# Fitting an antibody to a charged, helical surface

A surface that mixes oily and charged side chains poses a double problem. A binder must match the shape of the nonpolar parts, and it must also compensate any charges that it strips of water. The site considered here, on a plasmid stabilization system protein from the Microgenomates group, is of this kind: mostly helical, bordered by a strand, with leucine, isoleucine and valine lying among lysines and acidic residues.

The target sequence, which may be one domain of the protein, is: MDIELSSNFLKKAKRLSKEEKVLLSDRIEIFRDNVNDSRLKIHPLTGKLKGLLSFSLNYSKRVTFVYLEKEKVLFIDVGSHDQVYK

The starting binder is an antibody Fv: VH: QVQLQESGPGLVKPSETLSLTCTVSGFSLVLLIVHWVRQAPGKGLEWLGVIIPRLDTHYNTPFTSRLTISVDTSKNQFSLKLSSVTAADTAVYYCARQRNFALAHWGQGTLVTVSS VL: EIVLTQSPDFQSVTPKEKVTITCRASQSVSNNLHWYQQKPDQSPKLLIKHATTLQSGIPSRFSGSGSGTDFTLTINSLEAEDAATYYCQQSYDSPFTFGQGTKLEIK

Computed backbone of the complex, before any changes:
């Protein structure tokens, strides 16, 4: 699985806490190993964000992404539920 | 599993720049947390710094003016450069991958000797 | 900077005995304290993470305890292969720091 990071994702990820950045690294390892891992809690988004997917970072924050190809994704945003689901 | 391998010149003259690479295999470098640690002969472990590619780089205070840690994701390589070296910089240099704040995987280390 | 002080610096030990190594931090590091084993001419190997959690593949005779400023690594029945230098390391605050090491030798 190839992962690309958008400029918006990087901007938001730089503002994460030290602990959240470590957690992000750990979640990405799970994502690479098995996107179907239940810890990710992947689900599609609706409304204005229809066509995007998200996975869980922690109880309060999520990463949004889209498939560019079968084995390639683009990470678009990271933040709280309200911030990423708008 | 993740494997890390340091490589470097072995011998560096005083005042020159020490350059090392850490090649990562079996894993992508995207947001991989890597530390550099060194150990002078017969001495303990000394933390040099950490990099999260494209997000963060932090250096131990004594090294902030001389040390650069960088990454080339296209080559799956981390790099360390230490300028203006002296005999005190003679050490085995390690790269190590962090998982959940612990240094879970270490390279084999590469000895660098600073000598005329 | 957080200073980690290990005790003892050196210990000569008999196989099958219980060995205890301590690490004291100059300020609280919560549970962000990890233990490494380094055999001669080898790189360090993670034994215990977050004070008490045994790393995968490490024998159950190794255990860790403590929180805050006082931490202990225990080897409950020493084996000859456990002769090594042991380091504690904190990840609570930058810079990450290591204890000075404890060398165990077999009598």
């Amino acid at each position: 699985m190839d992962i690309e990071l958008s400029s918006n994702f990087l901007k938001k990820a730089k503002r994460l806490s030290k602990e959240e950045k470590v957690l992000l690294s750990d979640r990405i390892e799970i994502f690479r190993d098995n996107v179907n891992d239940s810890r990710l809690k992947i689900h599609p988004l609706t409304g204005k964000l229809k066509g995007l997917l998200s996975f869980s970072l922690n109880y309060s924050k999520r990463v949004t992404f889209v498939y560019l190809e079968k084995e390639k994704v683009l990470f678009i945003d990271v933040g709280s539920h309200d911030q990423v689901y708008k | 599993q993740v494997q890390l391998q340091e490589s470097g010149p072995g011998l560096v003259k005083p005042s020159e720049t020490l350059s090392l690479t850490c090649t990562v295999s079996g894993f992508s470098l995207v947001l991989l947390i890597v530390h550099w640690v060194r150990q002078a002969p017969g001495k303990g472990l000394e933390w040099l710094g950490v990099i999260i590619p494209r997000l963060d780089t932090h250096y131990n205070t004594p090294f902030t003016s001389r040390l650069t840690i960088s990454v080339d994701t296209s080559k799956n390589q981390f790099s360390l450069k230490l300028s203006s070296v002296t005999a005190a910089d003679t050490a085995v240099y390690y790269c190590a991958r962090q998982r959940n704040f612990a240094l879970a995987h270490w390279g084999q280390g590469t000895l660098v000797t600073v000598s005329s | 900077e957080i200073v980690l002080t290990q005790s003892p610096d050196f210990q000569s030990v008999t196989p099958k005995e219980k060995v205890t190594i301590t690490c004291r931090a100059s300020q609280s590091v919560s549970n962000n304290l990890h233990w490494y084993q380094q055999k001669p001419d080898q790189s360090p190997k993670l034994l215990i993470k977050h004070a008490t959690t045994l790393q995968s593949g490490i024998p159950s005779r190794f255990s860790g305890s403590g929180s805050g400023t006082d931490f202990t690594l225990t080897i409950n029945s020493l084996e000859a292969e456990d002769a090594a230098t042991y380091y504690c390391q904190q990840s609570y605050d930058s810079p990450f720091t290591f204890g000075q090491g404890t060398k165990l030798e077999i009598k």

All structures and outcomes below are computed by a structure prediction model, not measured, and real binding may differ. Binder residues carry the prefix VH or VL, while unprefixed residues belong to the target. Numbering runs sequentially along each chain and follows no antibody scheme. In every round, swaps chosen by a script are made in the best design so far and judged against it.

## CDR-H1 at the strand and helices

Round 1 makes the swap VH V30A, at a valine that rests against L5 on the target's strand. Due to this swap, the predicted interaction is undermined, and the valine stays. The alanine gives up L5, although its backbone hydrogen-bonds to R32. Nearby, VH F27 shifts from E29 to R32, and VH S28 no longer leans on R32. A lone methyl group is probably too short to cover the leucine.

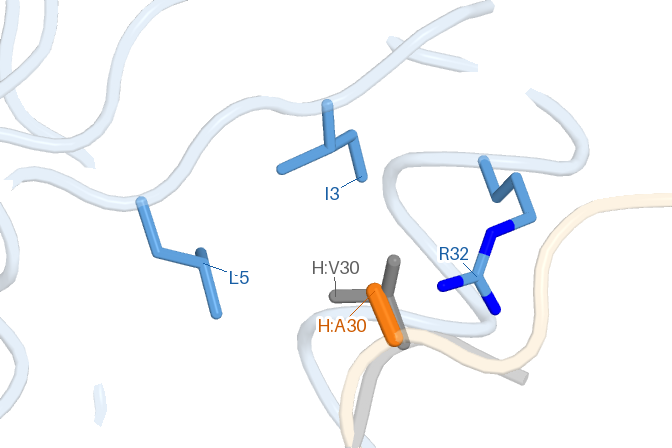
VH V30A is shown with the old side chain in gray, the new one in orange, and target residues I3, L5 and R32 in blue. Throughout, dashed lines are the polar contacts of just the one model drawn; some don't hold up in repeat predictions, and the text doesn't count them.

Round 2 tries VH L31Y. This leucine nestles among L5, F9, L24 and I28, and its backbone hydrogen-bonds to S25. It seems that tyrosine, when placed in the best design so far, is highly unfavorable to predicted binding. The model finds no reliable placement for the variant, which is dropped. A rigid ring with a polar tip plausibly fits this nonpolar cluster poorly.

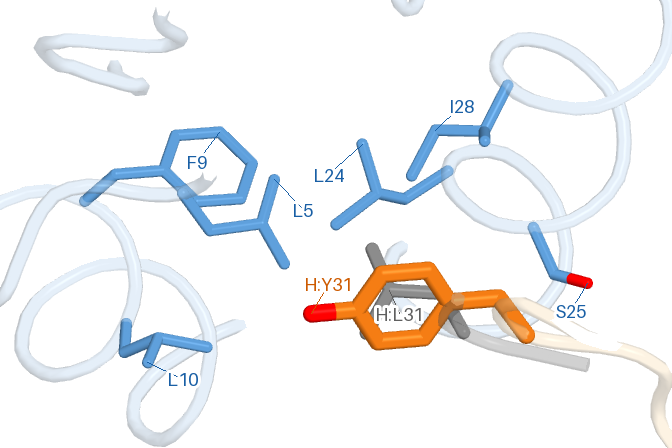
VH L31Y is shown with target residues L5, F9, L10, L24, S25 and I28.

## CDR-H2 and the target's lysines

Round 3 introduces VH D56Y, where the aspartate forms a salt bridge with K21. Owing to this swap, the modelled complex weakens sharply, so aspartate is retained. No dependable structure emerges, but tyrosine cannot offer the lysine a negative charge, which is a likely cause.

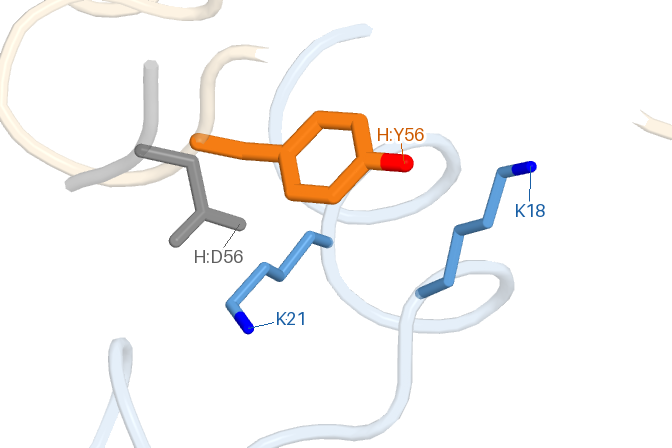
VH D56Y appears beside target residues K18 and K21.

Round 4 tests VH R54Y, at an arginine lying against the helical residue L10. With this swap, the predicted affinity stays about where it was, and the change is not adopted. The tyrosine only grazes L10 and K14. Elsewhere, VH F27 gains contact with R32, and VH R99 loses its salt bridge to E29. The positive charge at VH position 54 appears dispensable.

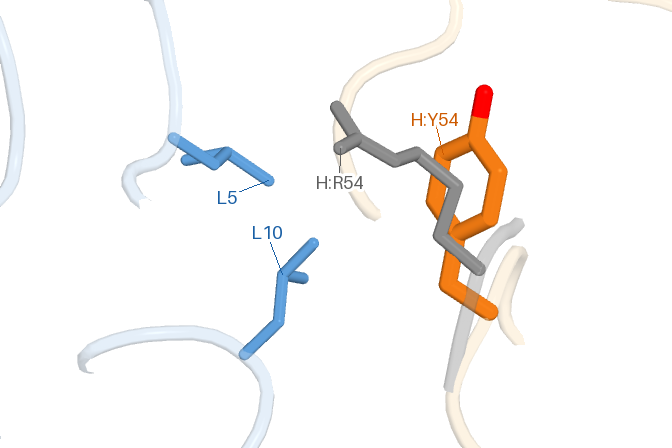
VH R54Y is drawn with target residues L5 and L10.

Round 5 pairs VH I52V with VL Y92F in CDR-L3. The original residues just brush K21 and K18, respectively. Swapping in both is expected to leave the Fv a far weaker binder, and neither is kept. The variant cannot be placed with confidence. Such light contacts do not explain so large a loss, and neither swap can be singled out.

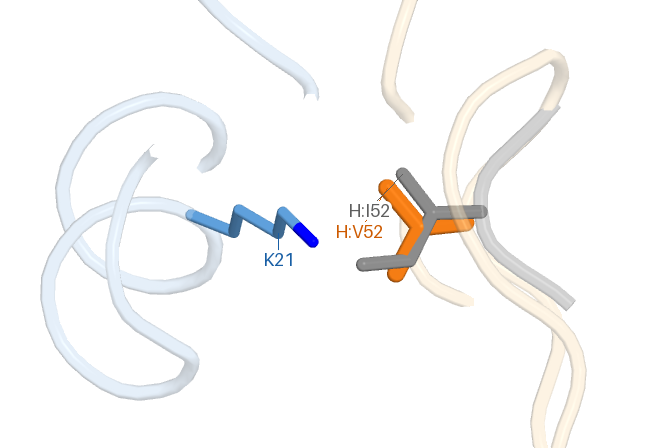
VH I52V is shown near target residue K21.

## The VH loops along the helical face

Round 6 makes VH I33R in CDR-H1, where isoleucine lies against V22 and S25. The variant's engagement with the target likely fades, according to the model, and isoleucine stays. Its binding geometry is uncertain, but a long, charged side chain is presumably a poor partner for the small, nonpolar V22.

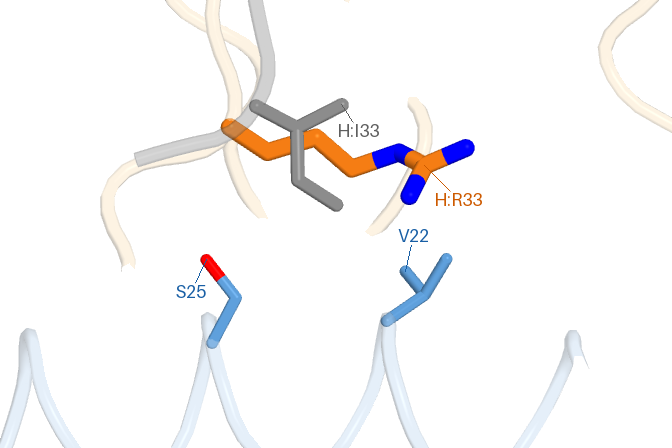
VH I33R appears with target residues V22 and S25.

Round 7 combines VH L55R in CDR-H2 with VH F101D in CDR-H3. The leucine contacts A13 and K14, while the phenylalanine covers K18, E19 and V22. Due to these swaps, the computed interaction is severely undermined, and both are discarded. No trustworthy arrangement is found. Each swap trades a nonpolar group for a charge near a like charge, arginine by K14 and aspartate by E19, so either could be responsible.

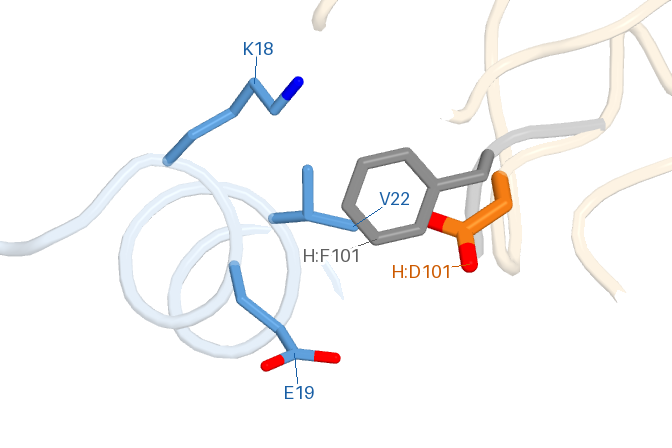
VH F101D, laid onto the earlier design's pose, is shown with target residues K18, E19 and V22.

Round 8 joins VH F27E in CDR-H1 to VH L55Y. The phenylalanine rests on E29, and the leucine on A13 and K14. It seems that this pair is strongly unfavorable to modelled binding, so the starting design remains the best so far. The model cannot settle on a placement. Glutamate may repel E29, or tyrosine may crowd the helix, but the two effects cannot be separated.

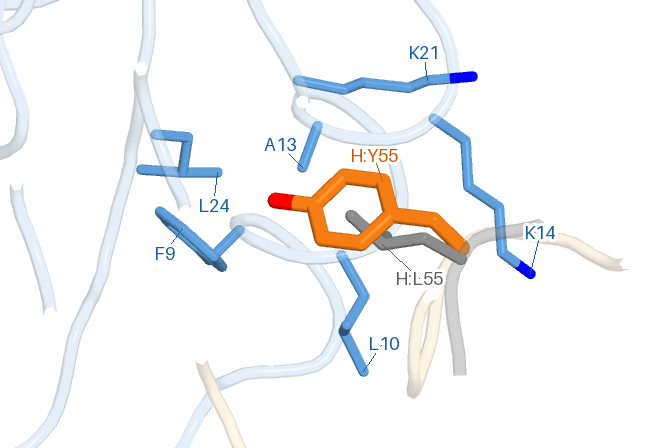
VH L55Y, laid onto the earlier design's pose, is shown with target residues F9, L10, A13, K14, K21 and L24.

Round 9 brings VH H58N in CDR-H2 together with VH F101Y. The histidine has no lasting contact with the target, and the phenylalanine covers K18, E19 and V22. Owing to these swaps, the predicted complex strengthens, and both are carried forward. The asparagine likewise finds no regular partner, and the tyrosine keeps only V22. VH L31 also loses F9, and VH R99 loses its bridge to E29. These contacts do not account for the gain, which belongs to the pair as a whole.

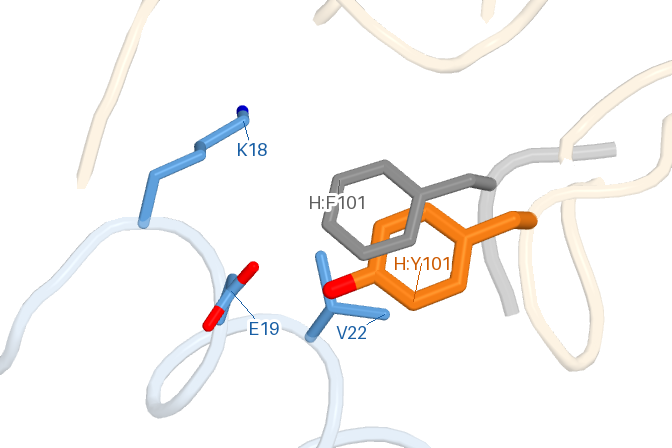
VH F101Y is drawn with target residues K18, E19 and V22.

Round 10 tries VH R54P, replacing the arginine that lies against L10. With this swap, the computed affinity rises, and proline joins the best design so far. Its ring touches both L5 and L10. VH L55 gains contact with K21, and VH S28 forms a backbone hydrogen bond to R32, while VH F27 lets go of E29, VH V30 of I3, and VH L31 of L5. A compact nonpolar ring probably suits the two leucines better than arginine or tyrosine does, and it may also stiffen the loop.

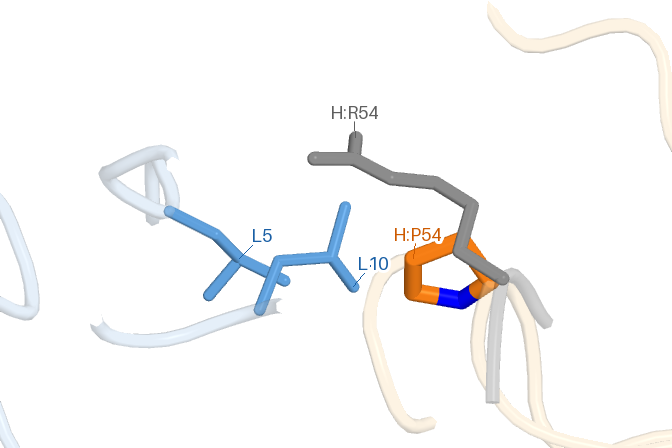
VH R54P appears beside target residues L5 and L10.

## CDR-H3 and the acidic stretch

Round 11 combines VH D56E with VH N100S. The aspartate pairs with K21, and the asparagine makes a backbone hydrogen bond to D26. Swapping in both is predicted to leave the Fv about as good a binder as before, so neither is adopted. Glutamate preserves the salt bridge, and serine keeps the backbone bond while adding a hydrogen bond of its own to D26. VH L55 loses K14. The new bond may do little more than replace one to water.

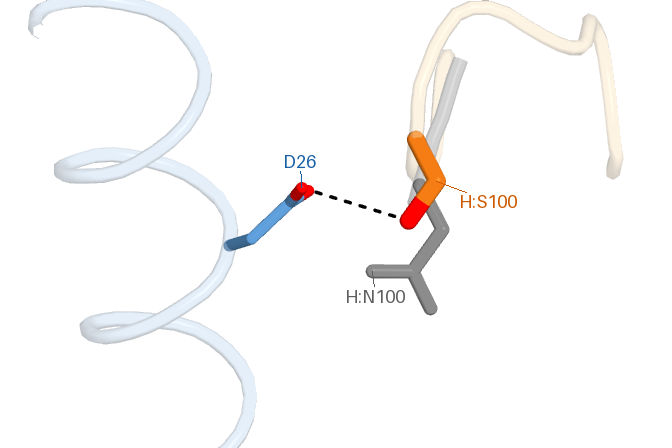
VH N100S is shown with target residue D26.

Round 12 couples VH R99L with VH N100S. By now the arginine forms a salt bridge with D33, while the asparagine has its backbone bond to D26. The variant's modelled engagement likely remains steady, and the best design so far is unchanged. Leucine settles against E29, and serine again adds a bond to D26. Either the D33 bridge is worth little, or the new contacts offset its loss.

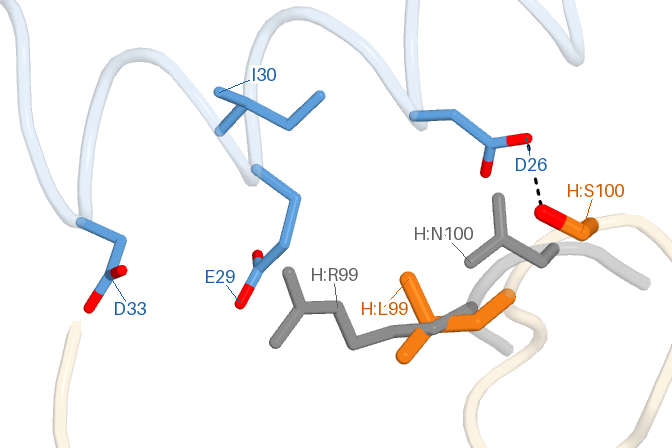
VH R99L and VH N100S are drawn with target residues D26, E29, I30 and D33.

## The VL loops

Round 13 makes VL T52S in CDR-L2, at a threonine with no persistent target contact. The swap leaves the predicted interaction essentially undisturbed and is not kept. Serine makes no lasting contact either, so the missing methyl group probably lies too far away to matter.

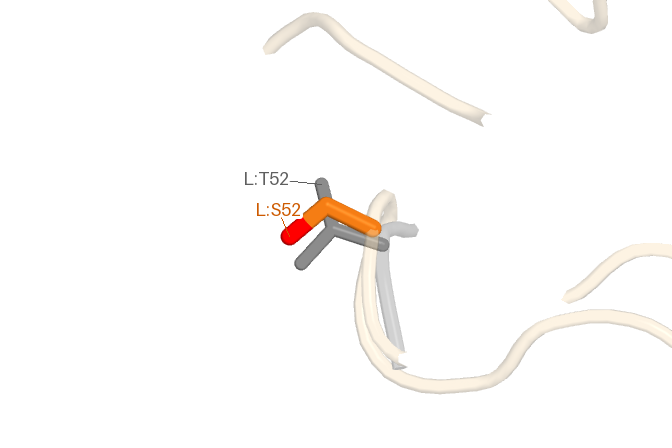
VL T52S is shown with no target residue close enough to be drawn.

Round 14 tests VL S94E in CDR-L3, where serine only skims K18. It seems that glutamate, when placed in the best design so far, is favorable to predicted binding, and it is carried forward. It forms a salt bridge with K18. The longer, negative side chain apparently reaches a charge that serine could not pair with.

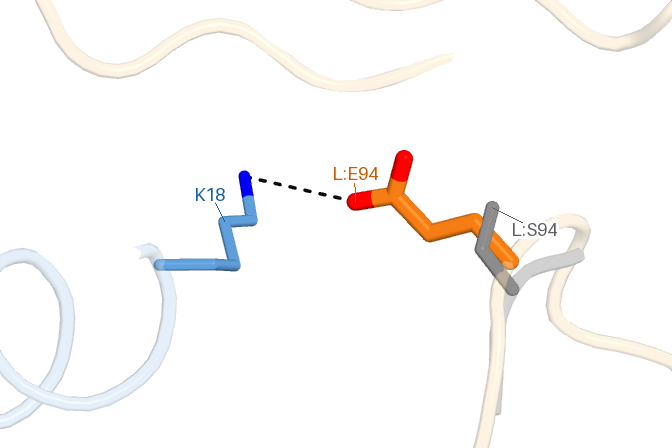
VL S94E appears beside target residue K18.

## CDR-H1 and the nonpolar cluster

Round 15 introduces VH L31W. The leucine now touches L24 and I28 and retains its backbone bond to S25. Owing to this swap, the computed complex weakens greatly, and leucine stays. Tryptophan keeps the backbone bond and spreads across L5, L10, A13, L24, S25 and I28, but VH P54 loses L5, and VH L55 loses A13 and K14. The bulky ring seems to gain its contacts by displacing CDR-H2, so touching more residues need not mean a better fit.

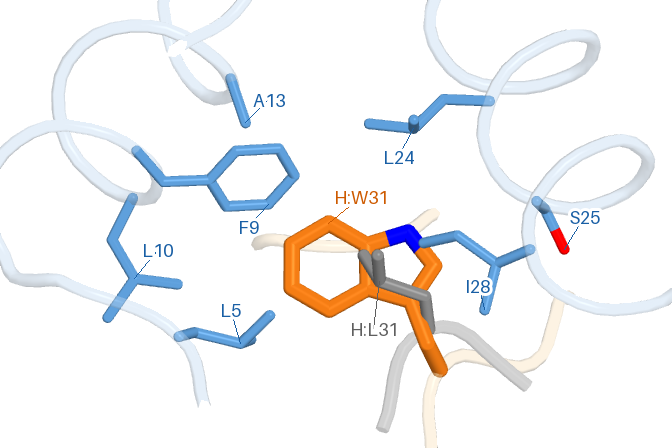
VH L31W is shown among target residues L5, F9, L10, A13, L24, S25 and I28.

Round 16 pairs VH V30T with VH D56E. The valine touches L5 and has a backbone hydrogen bond to R32, while the aspartate lies against K21 in a salt bridge. With these swaps, the expected affinity stays roughly level, and neither is adopted. Threonine reproduces the valine's contacts, and glutamate holds K21 while also touching K18. Each probably preserves what counts: a branched shape in one case and a negative charge in the other.

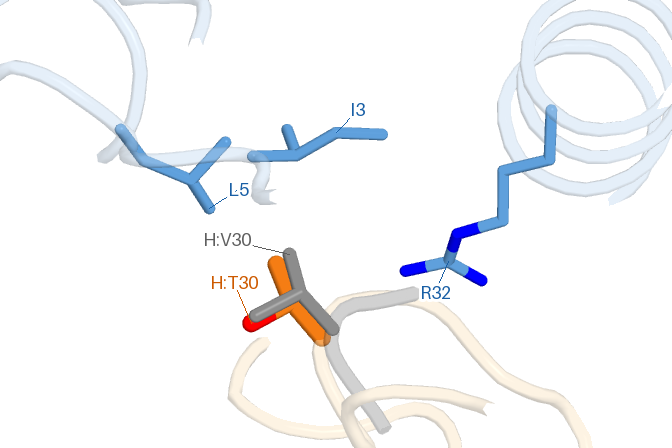
VH V30T is drawn with target residues I3, L5 and R32.

Round 17 tries VH L31F, at the leucine that contacts L24 and I28 and bonds through its backbone to S25. Swapping in phenylalanine is predicted to leave the Fv a weaker binder, and it is set aside. The ring touches L5, F9, L24, S25 and I28, the backbone bond survives, and VH R99 gains contact with E29. Since even a purely nonpolar ring falls short of leucine, size and shape are the likely constraints.

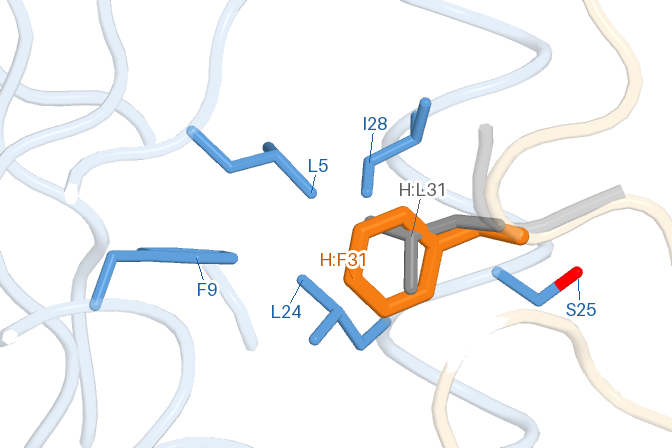
VH L31F appears with target residues L5, F9, L24, S25 and I28.

## The interface as a whole

The best design overall carries VH R54P, VH H58N, VH F101Y and VL S94E. It is predicted to bind far better than the starting Fv, with moderate confidence in the modelled interface.

Its sequence is: VH: QVQLQESGPGLVKPSETLSLTCTVSGFSLVLLIVHWVRQAPGKGLEWLGVIIPPLDTNYNTPFTSRLTISVDTSKNQFSLKLSSVTAADTAVYYCARQRNYALAHWGQGTLVTVSS VL: EIVLTQSPDFQSVTPKEKVTITCRASQSVSNNLHWYQQKPDQSPKLLIKHATTLQSGIPSRFSGSGSGTDFTLTINSLEAEDAATYYCQQSYDEPFTFGQGTKLEIK

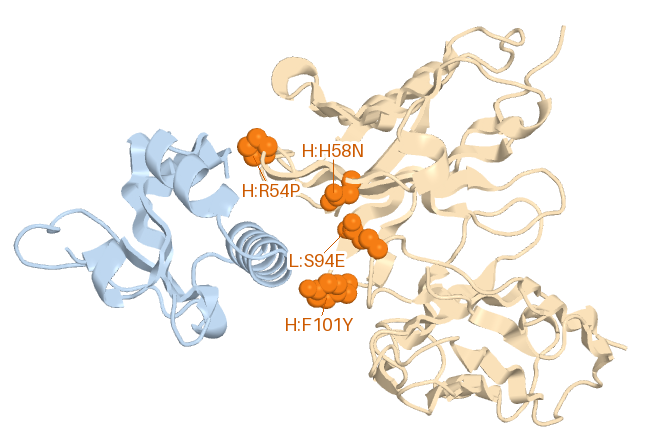
The whole final complex is shown with the target in pale blue, the binder in pale orange, and the side chains that differ from the start as orange spheres.

The predictions favor compact nonpolar side chains against the target's oily patches: VH L31 on L24 and I28, VH I33 on V22, and VH P54 on L5 and L10. VH position 30 suits a branched residue that reaches L5, with threonine apparently able to stand in for valine. VH L55 covers A13, K14 and K21, and VH Y101 rests on V22, although these two positions are tested only in paired swaps.

Around this center, the predictions favor acidic partners for the lysines, at VH position 56 for K21 and VL position 94 for K18. VH R97 pairs with E29 but is untested, while VH positions 99 and 100 appear tolerant of change. The choices to avoid are aromatic rings at VH position 31, alanine at VH position 30, arginine at VH position 33, and tyrosine in place of the acid facing K21. On the weaker evidence of paired swaps, so is any charge placed beside a like charge on the target.